# Redesigning a Nanobody Interface, One Question at a Time

Target, PtsN, a PTS IIA-like nitrogen-regulatory protein from Sebaldella: MYNLKNMAEDKLIKLNISSENPEEIIRIGGELLFRNNMVTDSYVQAMVEAYRELGSYIVIAPNIAMPHTSKENGALKTGVSLLTLSKPVNFGNEYNDPVFLIFCIANAGEHEELLAILESIVKIGSDDTIKNQMRNADTIEEIEKIINNFDL

Starting nanobody, numbered sequentially like the target: QVQLQESGGGLVQAGGSLRLSCAAAGRTSGVLRYGWFRQAPGKEREFVGTMLVVVGKTYYADSVKGRFIISRDNAKNTVYLQMNSLKPEDTAVYYCAALALDRDTDLLIEYWGQGTQVTVSS

Folding the sequences together gives this model.
């Protein structure tokens, strides 16, 4: 089963992103997956197109967006990238906006593996302590400590 | 796929209470959250409240905070909306929704019930 601890070792974390454009933010998160050979560039494009077409349903819990698309669009191996935003950004979900944590998911595994990843991200979104620590982290080592401390 | 069926709507006097039920059937193990929405005549559908399944945590629109309570009976796959201190402006068709990871596509899909009418008379 995929483990969020791998994000730090695999260079899947970028902090304090200044973009205020949801599509640009999704591309940045997808690029981390692409550079790690987890997805093709067509998968990254498909995530952006899914956001355009389906809107804010990817904002699944307060302050958290989780872009992903079907594995047929070019998922090579399962992985998760994390972006934190320097300023919160509205993705169009009036209940869960604004967003400041973005987890882009490379979806190459089985249904139950993807469901487990989504449930872990929802747990983060439900916990203001975890979210605030991640939001305020200035180093990747701080993110790694948060993941370990909360057994994420 | 998930199927949702609301029940418990009706006519109630202002200040009264009503409990709505939403029975969930089908592939419910993939549901990440349940939600309640409402639509008054001539208005857009609006958010009422949600429950995150994994942790059981609930969130509410400001207009209903303190008056409405979402709960779930896991054994019956049923989500409830307890509506207290009802006001005429709560009159609407109430919809249950579920956001679930679809087993066939592995995409998030929002499923909706048919709605149940709540009418609050003054």
């Amino acid at each position: 089963m995929y483990n969020l601890k791998n994000m730090a070792e695999d260079k899947l974390i970028k902090l304090n992103i200044s973009s205020e454009n949801p599509e640009e933010i999704i591309r940045i998160g997808g690029e981390l997956l692409f550079r790690n050979n987890m997805v093709t560039d067509s998968y990254v494009q498909a995530m952006v197109e899914a956001y355009r077409e389906l809107g804010s349903y990817i904002v699944i819990a307060p302050n958290i967006a989780m872009p992903h698309t079907s594995k047929e669009n070019g998922a090579l191996k399962t992985g998760v990238s994390l972006l934190t935003l320097s300023k919160p950004v509205n993705f169009g979900n009036e209940y869960n906006d604004p967003v400041f944590l973005i987890f882009c998911i490379a979806n190459a595994g089985e249904h139950e593996e993807l469901l487990a990843i989504l449930e872990s991200i929802v747990k983060i979104g439900s916990d203001d302590t975890i979210k605030n620590q991640m939001r305020n982290a200035d180093t990747i080592e701080e993110i790694e400590k948060i993941i370990n401390n909360f057994d994420l | 796929q998930v199927q949702l069926q609301e029940s418990g709507g009706g006519l109630v006097q202002a200040g009264g209470s009503l409990r709505l039920s939403c029975a969930a059937a089908g592939r419910t193990s993939g549901v990440l959250r349940y939600g309640w929405f409402r639509q008054a005549p001539g208005k857009e559908r609006e958010f009422v409240g949600t429950m995150l399944v994994v942790v059981g945590k609930t969130y509410y629109a400001d207009s209903v905070k303190g008056r409405f309570i979402i709960s779930r009976d896991n054994a019956k796959n049923t989500v409830y909306l307890q509506m207290n201190s009802l006001k005429p402006e709560d009159t609407a068709v109430y919809y249950c929704a579920a956001l679930a990871l679809d087993r066939d596509t592995d995409l998030l899909i929002e499923y909706w019930g048919q709605g149940t009418q709540v009418t609050v008379s003054s």

Every structure and every binding effect described here is a computer prediction; none of these nanobodies has been made or tested in a laboratory.

## 1. D102L + R103Y

Problem: D102 and R103 are neighbours in CDR3, the third binding loop. What happens if the acid becomes a greasy leucine and the base an aromatic tyrosine, both uncharged?

Solution: The double mutant is predicted to weaken binding greatly, so the starting design remains the current lead. R103 lies against the target's H111 and forms a salt bridge with the target's E112. Y103 keeps the first contact but, having no charge, cannot keep the second. D102 only brushes H111, and L102 has no lasting contact. The binder also settles differently, and R33 loses a hydrogen bond to the backbone of the target's V59. The lost salt bridge may contribute, but the two mutations are not separated.

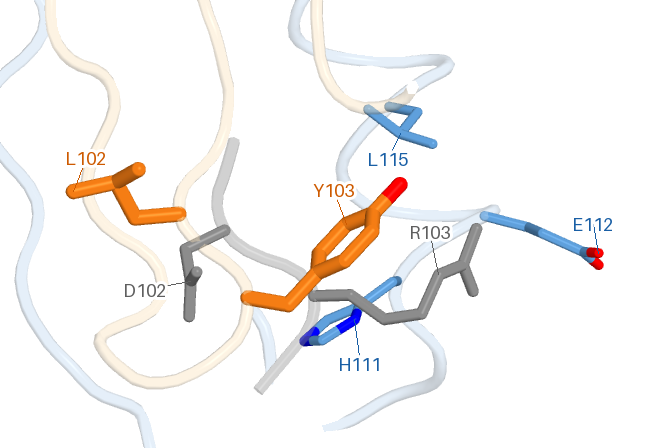
Close-up of D102L + R103Y with the target's H111, E112 and L115; the old side chains are gray, the new ones orange and the target's residues blue. In every panel, a dashed line is a polar contact in that particular model; the discussion ignores those that don't recur across predictions.

## 2. R33I + R103E

Problem: R33 sits in CDR1, the first binding loop, and R103 in CDR3. What if the first becomes a greasy isoleucine and the second reverses its charge to glutamate?

Solution: Together, these mutations are expected to enhance affinity, and both are carried forward: the current lead now has I33 and E103. The R33 side chain hydrogen-bonds to the backbone of the target's V59 and I60, whereas I33 rests on I60 instead. E103 still touches the target's H111 but gives up the salt bridge with E112. Polar bonds disappear on both sides of this trade, so the contacts do not explain the gain, nor do they show which mutation matters more.

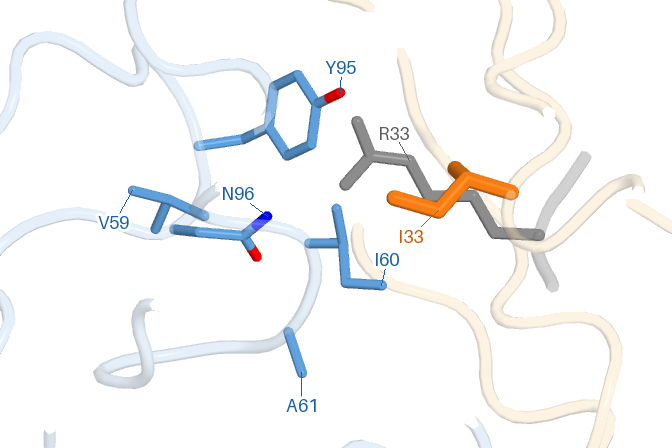
Close-up of R33I with the target's V59, I60, A61, Y95 and N96.

## 3. L107I

Problem: L107 is near the end of CDR3. Isoleucine has the same atoms as leucine, branched differently. Does the rearrangement matter?

Solution: Hardly at all: predicted affinity stays about level, and the current lead keeps L107. The leucine leans on the target's T69, while the isoleucine makes only slight contact with H68 and S70. Elsewhere, the binder's L52 gains a contact with the target's S126. Two side chains of equal size and greasiness are probably close to interchangeable at this spot.

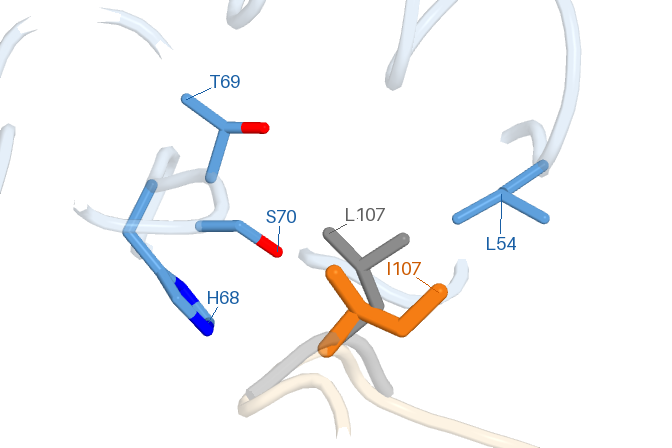
Close-up of L107I with the target's L54, H68, T69 and S70.

## 4. L99P

Problem: L99 stands at the start of the CDR3 contact region. Proline is smaller, and its ring stiffens the chain. Can it stand in for leucine?

Solution: The mutant is computed to be strongly unfavorable, and L99 stays in the current lead. The leucine covers the target's Y57 and I60; the proline reaches only I60. The binder shifts as a whole, and CDR2, the second binding loop, suffers: V54 leaves the target's V122 and K123, and K57 loses its hydrogen bond to the backbone of S126. A likely reason is that proline offers less greasy surface to cover Y57.

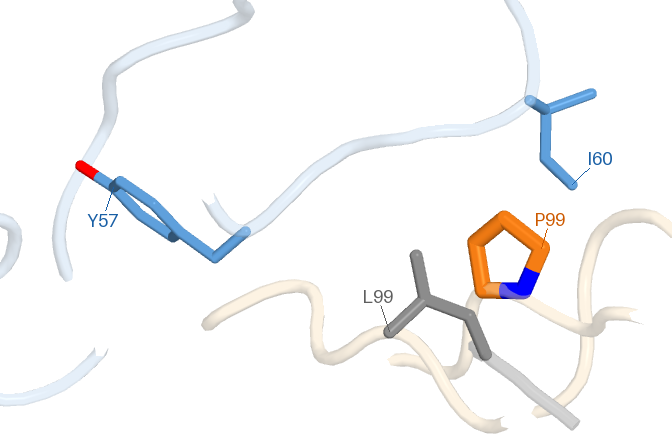
Close-up of L99P with the target's Y57 and I60.

## 5. D102E + D106N

Problem: Two CDR3 aspartates change gently. D102 gains length but keeps its charge as glutamate; D106 keeps its size but loses its charge as asparagine. How much can such small steps do?

Solution: Predicted affinity falls sharply, and the current lead is unchanged. At 102 there is little to see, since both side chains only skim the target's H111. At 106, the aspartate side chain hydrogen-bonds to the target's N107 and H111; the asparagine keeps the bond to H111 and loses the one to N107. The backbone bond to H68 and the contact with L114 survive. The missing negative charge at 106 is a plausible cause, though this pair cannot prove it.

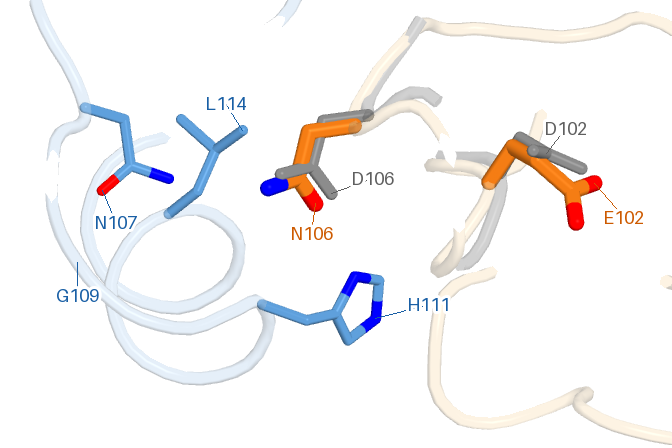
Close-up of D102E + D106N with the target's N107, G109, H111 and L114.

## 6. L99R + L107W

Problem: Two CDR3 leucines are replaced, L99 by a long, charged arginine and L107 by a bulky, aromatic tryptophan. Do reach and bulk pay off?

Solution: This mutant is expected to reduce affinity, so neither mutation is kept. R99 swaps the greasy contacts with the target's Y57 and I60 for a hydrogen bond to the backbone of Y57. W107 keeps T69 and adds the target's A50 and L54, and L108 gains I60. Against that, the backbone of T105 loses its hydrogen bond to S70. Charge is probably a poor substitute for grease beside I60, but the two effects are not isolated.

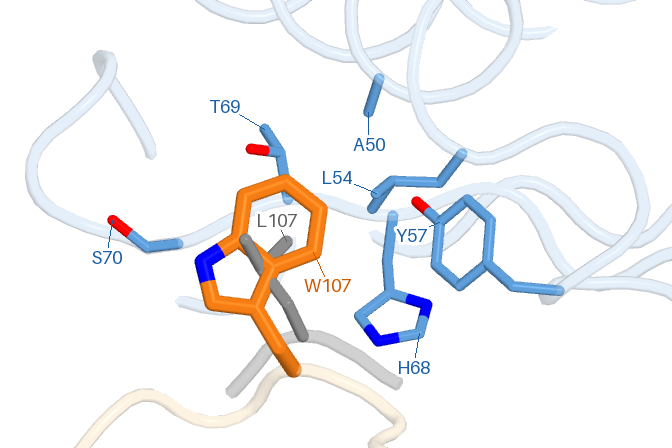
Close-up of L107W with the target's A50, L54, Y57, H68, T69 and S70.

## 7. D106T

Problem: D106 is now changed alone, to threonine, which is similar in size and still able to hydrogen-bond but uncharged. Is hydrogen bonding enough?

Solution: The mutation is expected to hurt, and D106 remains. The aspartate's links to the target's H68, H111 and L114 vanish. T106 touches K71 and N107 instead, and its side chain hydrogen-bonds to their backbone, within a changed binding pose. New hydrogen bonds therefore do not rescue the mutant, which fits the idea that the negative charge itself is useful here.

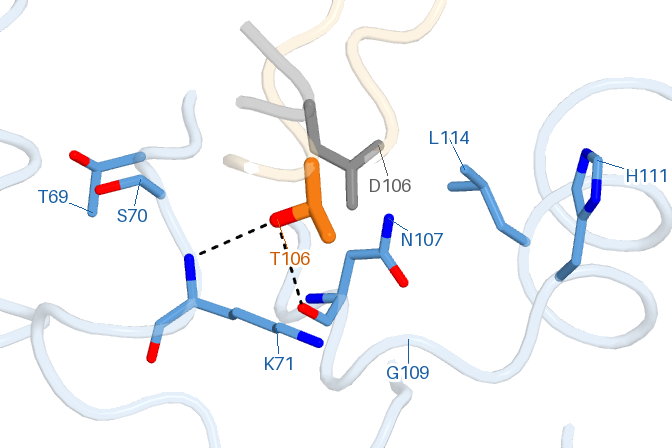
Close-up of D106T with the target's T69, S70, K71, N107, G109, H111 and L114.

## 8. G30Y + Y59L

Problem: CDR1 gains an aromatic ring where G30 has no side chain, while CDR2 loses one as Y59 becomes leucine. What is the net effect?

Solution: The pair is predicted to weaken binding by a wide margin, and the current lead stands. Y30 achieves only a light touch on the target's H111, replacing G30's light touch on L115. Y59 sits on the target's P62; L59 moves to V122 and K123 as the whole binder shifts. F37 then loses the target's Y95, and L101 loses L118. The missing aromatic ring at 59 may be part of the cause, but Y30 could be as well.

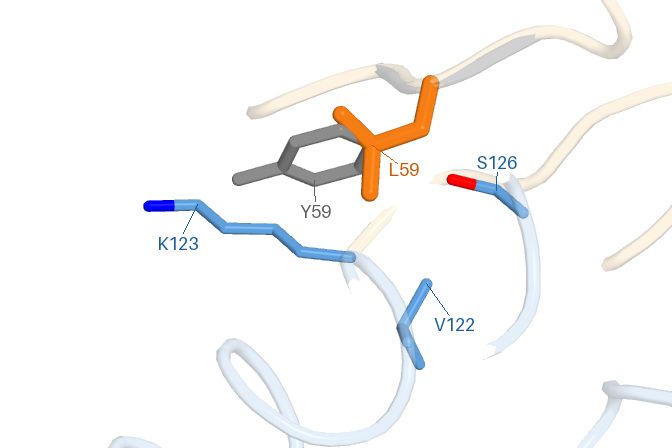
Close-up of Y59L, with the old binder laid onto the new pose, and the target's V122, K123 and S126.

## 9. L101G + D102T

Problem: In the middle of CDR3, L101 is stripped to glycine and D102 becomes the uncharged threonine. How much does the loop depend on these two side chains?

Solution: A great deal, it seems: the mutant is computed to be highly unfavorable and is set aside. L101 lies against the target's H111, L114, L115 and L118, and glycine leaves all of them uncovered. T102 loses even the faint contact D102 has with H111. The binder ends up in a different pose. Losing the large greasy side chain at 101 is the likelier cause, though both mutations are present.

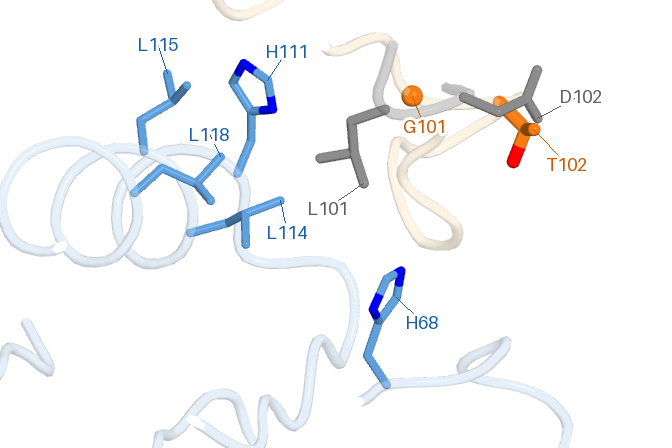
Close-up of L101G + D102T with the target's H68, H111, L114, L115 and L118.

## 10. Y59I + L107I

Problem: L107I returns, now joined by Y59I in CDR2, which replaces an aromatic ring with a smaller greasy side chain. Does the company change the result?

Solution: Predicted affinity drops, and the current lead keeps Y59 and L107. I59 still rests on the target's P62, as the tyrosine does, and I107 again makes only slight contact with H68 and S70. The binder's L32 also lets go of the target's L115. Because L107I alone leaves the prediction about level, suspicion falls on the lost aromatic ring at 59, or on the combination.

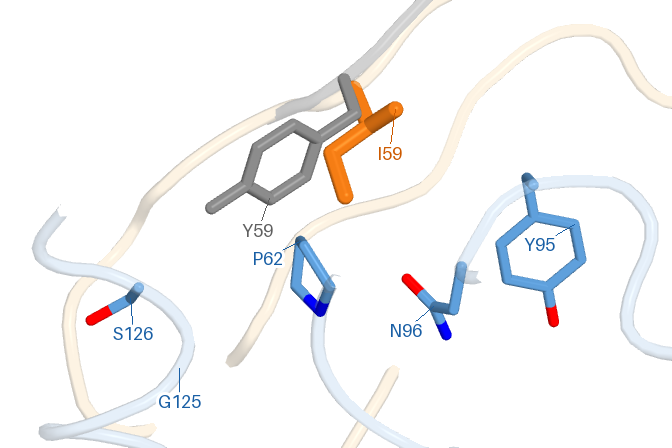
Close-up of Y59I with the target's P62, Y95, N96, G125 and S126.

## 11. T50L

Problem: T50 opens CDR2 with a small, partly polar side chain. Would a larger, fully greasy leucine serve this position?

Solution: The mutation is expected to hurt badly, and T50 stays. Threonine touches the target's Y95; leucine abandons it for V122, and the nanobody adopts a different pose. Added grease finds a greasy partner, yet the prediction is much poorer. The site may favor threonine's polar character, although the changed pose makes any single cause uncertain.

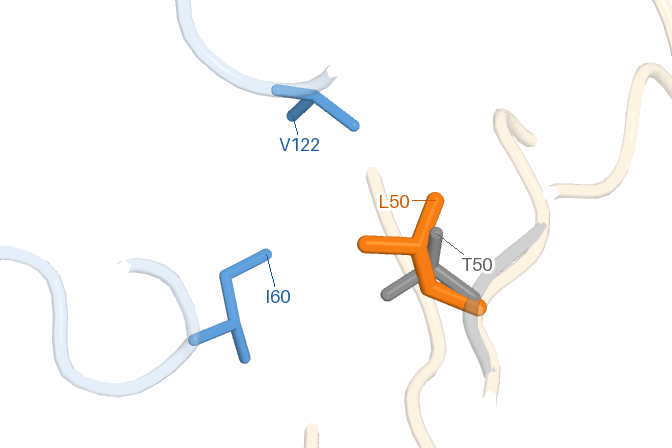
Close-up of T50L, with the old binder laid onto the new pose, and the target's I60 and V122.

## 12. E110I

Problem: E110 lies at the far end of CDR3. What follows if its charged side chain becomes greasy isoleucine?

Solution: The mutant is predicted to bind more weakly, so E110 is retained. The glutamate both hydrogen-bonds to and rests against the target's Y57. Isoleucine contacts I60 instead, in a different pose. Its side chain cannot form a hydrogen bond, which probably accounts for part of the loss.

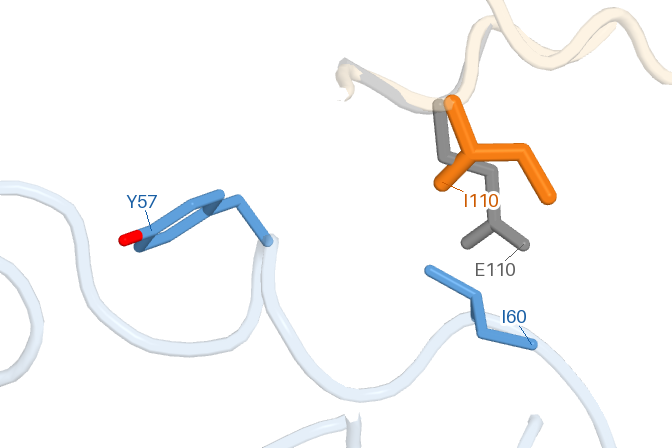
Close-up of E110I, with the old binder laid onto the new pose, and the target's Y57 and I60.

## 13. I33V

Problem: Position 33 in CDR1 comes up again. Valine is isoleucine with one carbon fewer. Does so small a trim register?

Solution: It does: predicted affinity rises, and V33 joins E103 in the current lead. Oddly, the direct contact gets thinner, with V33 merely grazing the target's I60, where I33 rests firmly. In CDR2, L52 gains a contact with the target's S126. That is a modest change, and the contacts do not really explain the improvement.

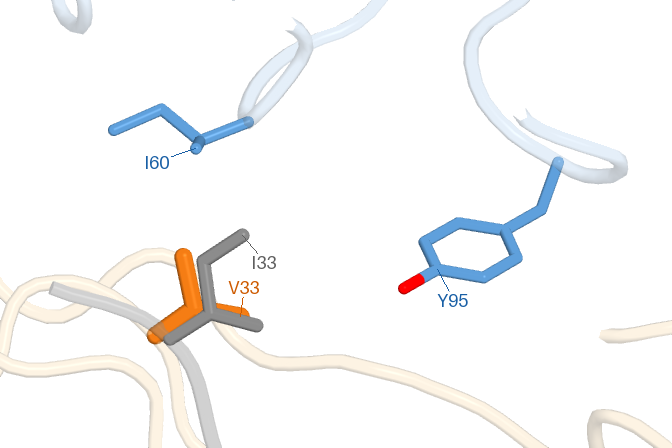
Close-up of I33V with the target's I60 and Y95.

## 14. T50V + L52V

Problem: Two CDR2 positions both become valine. T50 keeps its size but loses its polar group; L52 gets shorter. Is this part of CDR2 flexible?

Solution: Not according to the model: the pair is expected to reduce affinity severely, and the current lead holds. V50 leaves the target's Y95 for V122. V52 loses A61, V122 and S126 and contacts E119 instead. The binder shifts, and L32 and V54 lose contacts too. A shorter side chain at 52 probably covers less of the surface, but the share of each mutation is unknown.

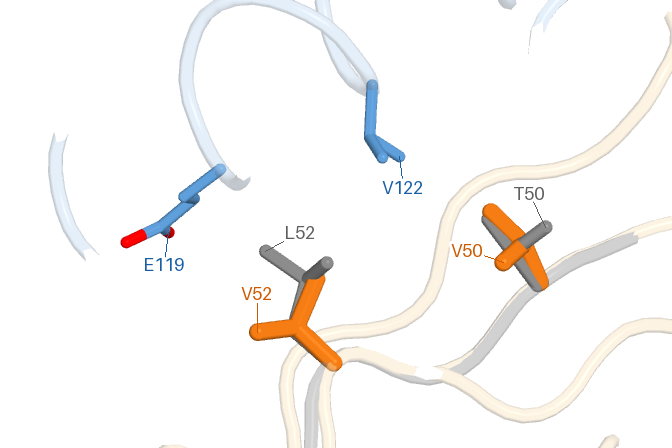
Close-up of T50V + L52V, with the old binder laid onto the new pose, and the target's E119 and V122.

## 15. L108V

Problem: L108 belongs to the later part of CDR3. Valine is just as greasy but shorter. Is the lost length noticed?

Solution: Predicted affinity falls steeply, and L108 stays. The leucine rests on the target's H68; the valine turns to M66, while its backbone hydrogen-bonds to H68. As the binder shifts, F37 and F47 both lose the target's Y95, although R45 gains it. Several new contacts thus fail to make up for the old arrangement. The shorter side chain may simply fill this site less well.

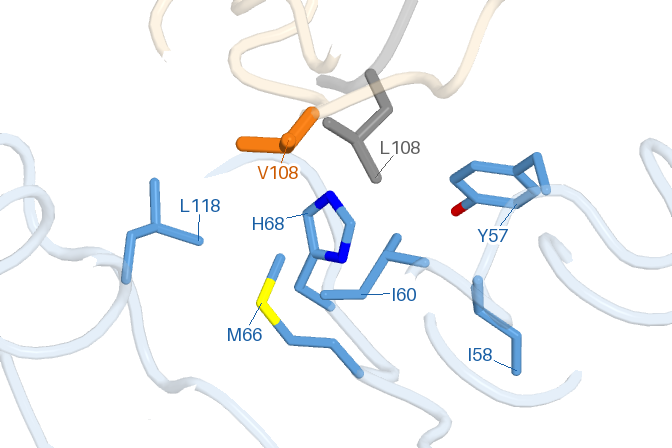
Close-up of L108V with the target's Y57, I58, I60, M66, H68 and L118.

## 16. S29D + V33N

Problem: Two CDR1 residues become more polar, S29 as a charged aspartate and V33 as a neutral asparagine. Does this loop object?

Solution: Barely, if at all: the prediction is essentially unchanged, and the current lead keeps S29 and V33. Both versions of 29 lightly touch the target's L115, and both versions of 33 lightly touch I60. Farther away, L108 gains Y57, while L52 and K57 lose contact with S126. Side chains that touch the target so little probably have little influence on it.

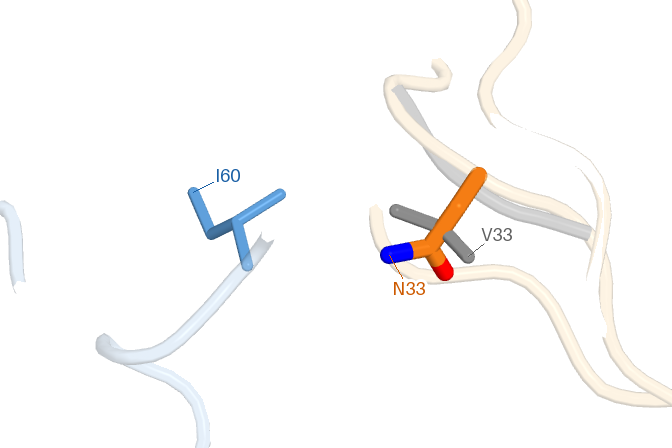
Close-up of V33N with the target's I60.

## 17. D106Y

Problem: D106 in CDR3 becomes tyrosine, large, aromatic and uncharged. Can a big ring take over from a small acid?

Solution: The swap is computed to be very unfavorable, and D106 remains. Y106 lies against the target's K71, and its backbone hydrogen-bonds to N107; the aspartate's links to H68, H111 and L114 are gone. The binder shifts, costing L32, L52 and V54 one contact each. As with the other replacements at 106, the negative charge is missing, and here the extra bulk may add to the harm.

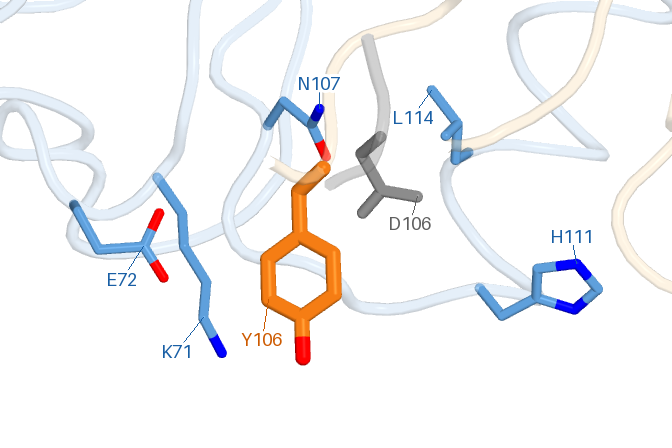
Close-up of D106Y with the target's K71, E72, N107, H111 and L114.

## 18. L101M

Problem: L101 in CDR3 becomes methionine, also greasy and of similar size but unbranched. Is grease all that this position needs?

Solution: Apparently not: the mutant is predicted to bind far more weakly, and L101 stays. Methionine holds the target's H111, L114 and L115 but loses L118. Nearby, D106 loses its hydrogen bond to H111, while V33 gains a firmer contact with I60. Leucine's branched shape probably suits this greasy surface better.

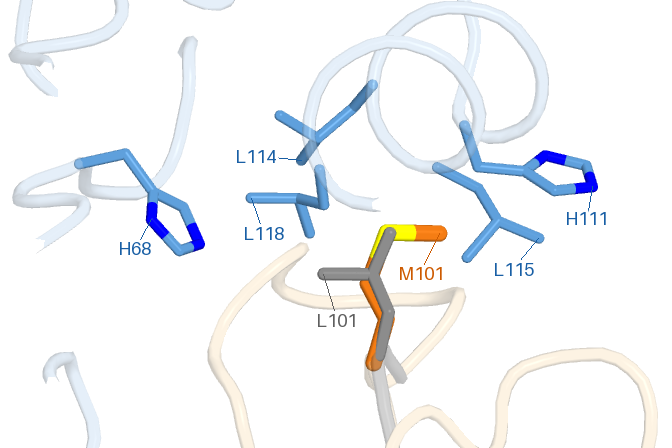
Close-up of L101M with the target's H68, H111, L114, L115 and L118.

## The overall best design

The best design is the I33V mutant from the thirteenth trial. It differs from the start by R33V and R103E, and its predicted affinity is far higher.

Final nanobody: QVQLQESGGGLVQAGGSLRLSCAAAGRTSGVLVYGWFRQAPGKEREFVGTMLVVVGKTYYADSVKGRFIISRDNAKNTVYLQMNSLKPEDTAVYYCAALALDEDTDLLIEYWGQGTQVTVSS

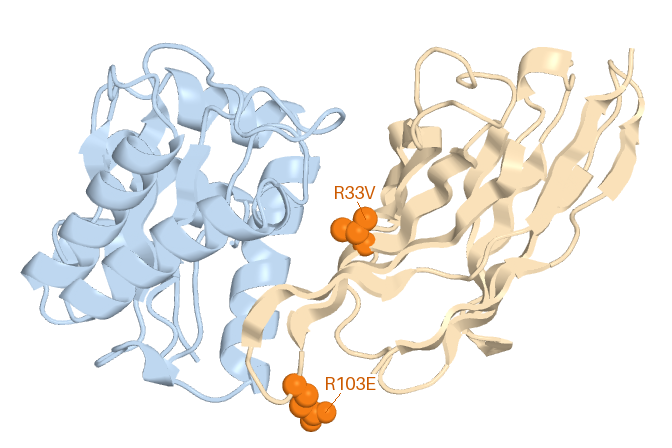
The whole final complex, with the target in pale blue, the binder in pale orange and the side chains that differ from the start as orange spheres.

## What this target wants from a binder

The predictions favor a CDR3 that places leucines on greasy ground. L101 should stay leucine, set against the target's H111, L114, L115 and L118; even methionine is costly. L99 suits Y57 and I60, where proline does badly and arginine, tested only alongside L107W, also loses. L108 should keep its full length. L107 is more forgiving, since isoleucine alone does about as well.

Among these leucines, two acids appear to matter. D106 serves the target's H68, N107, H111 and L114, and every uncharged replacement lowers the prediction, though asparagine was tried only with D102E. E110 should keep its hydrogen bond to Y57.

In CDR2, the predictions favor a small, partly polar threonine at 50, near Y95, and an aromatic tyrosine at 59, on P62. The evidence for Y59 comes only from paired mutations, as does the case for a full-length leucine at 52.

Position 33 is tolerant: valine is the best found, and asparagine, paired with S29D, is about as good. Glutamate at 103 is part of the best design, but its own contribution was never isolated.

What to avoid, then, is trimming or reshaping the central leucines, neutralizing D106, or counting new contacts as gains in themselves. Several mutants gain contacts and are still predicted to bind worse.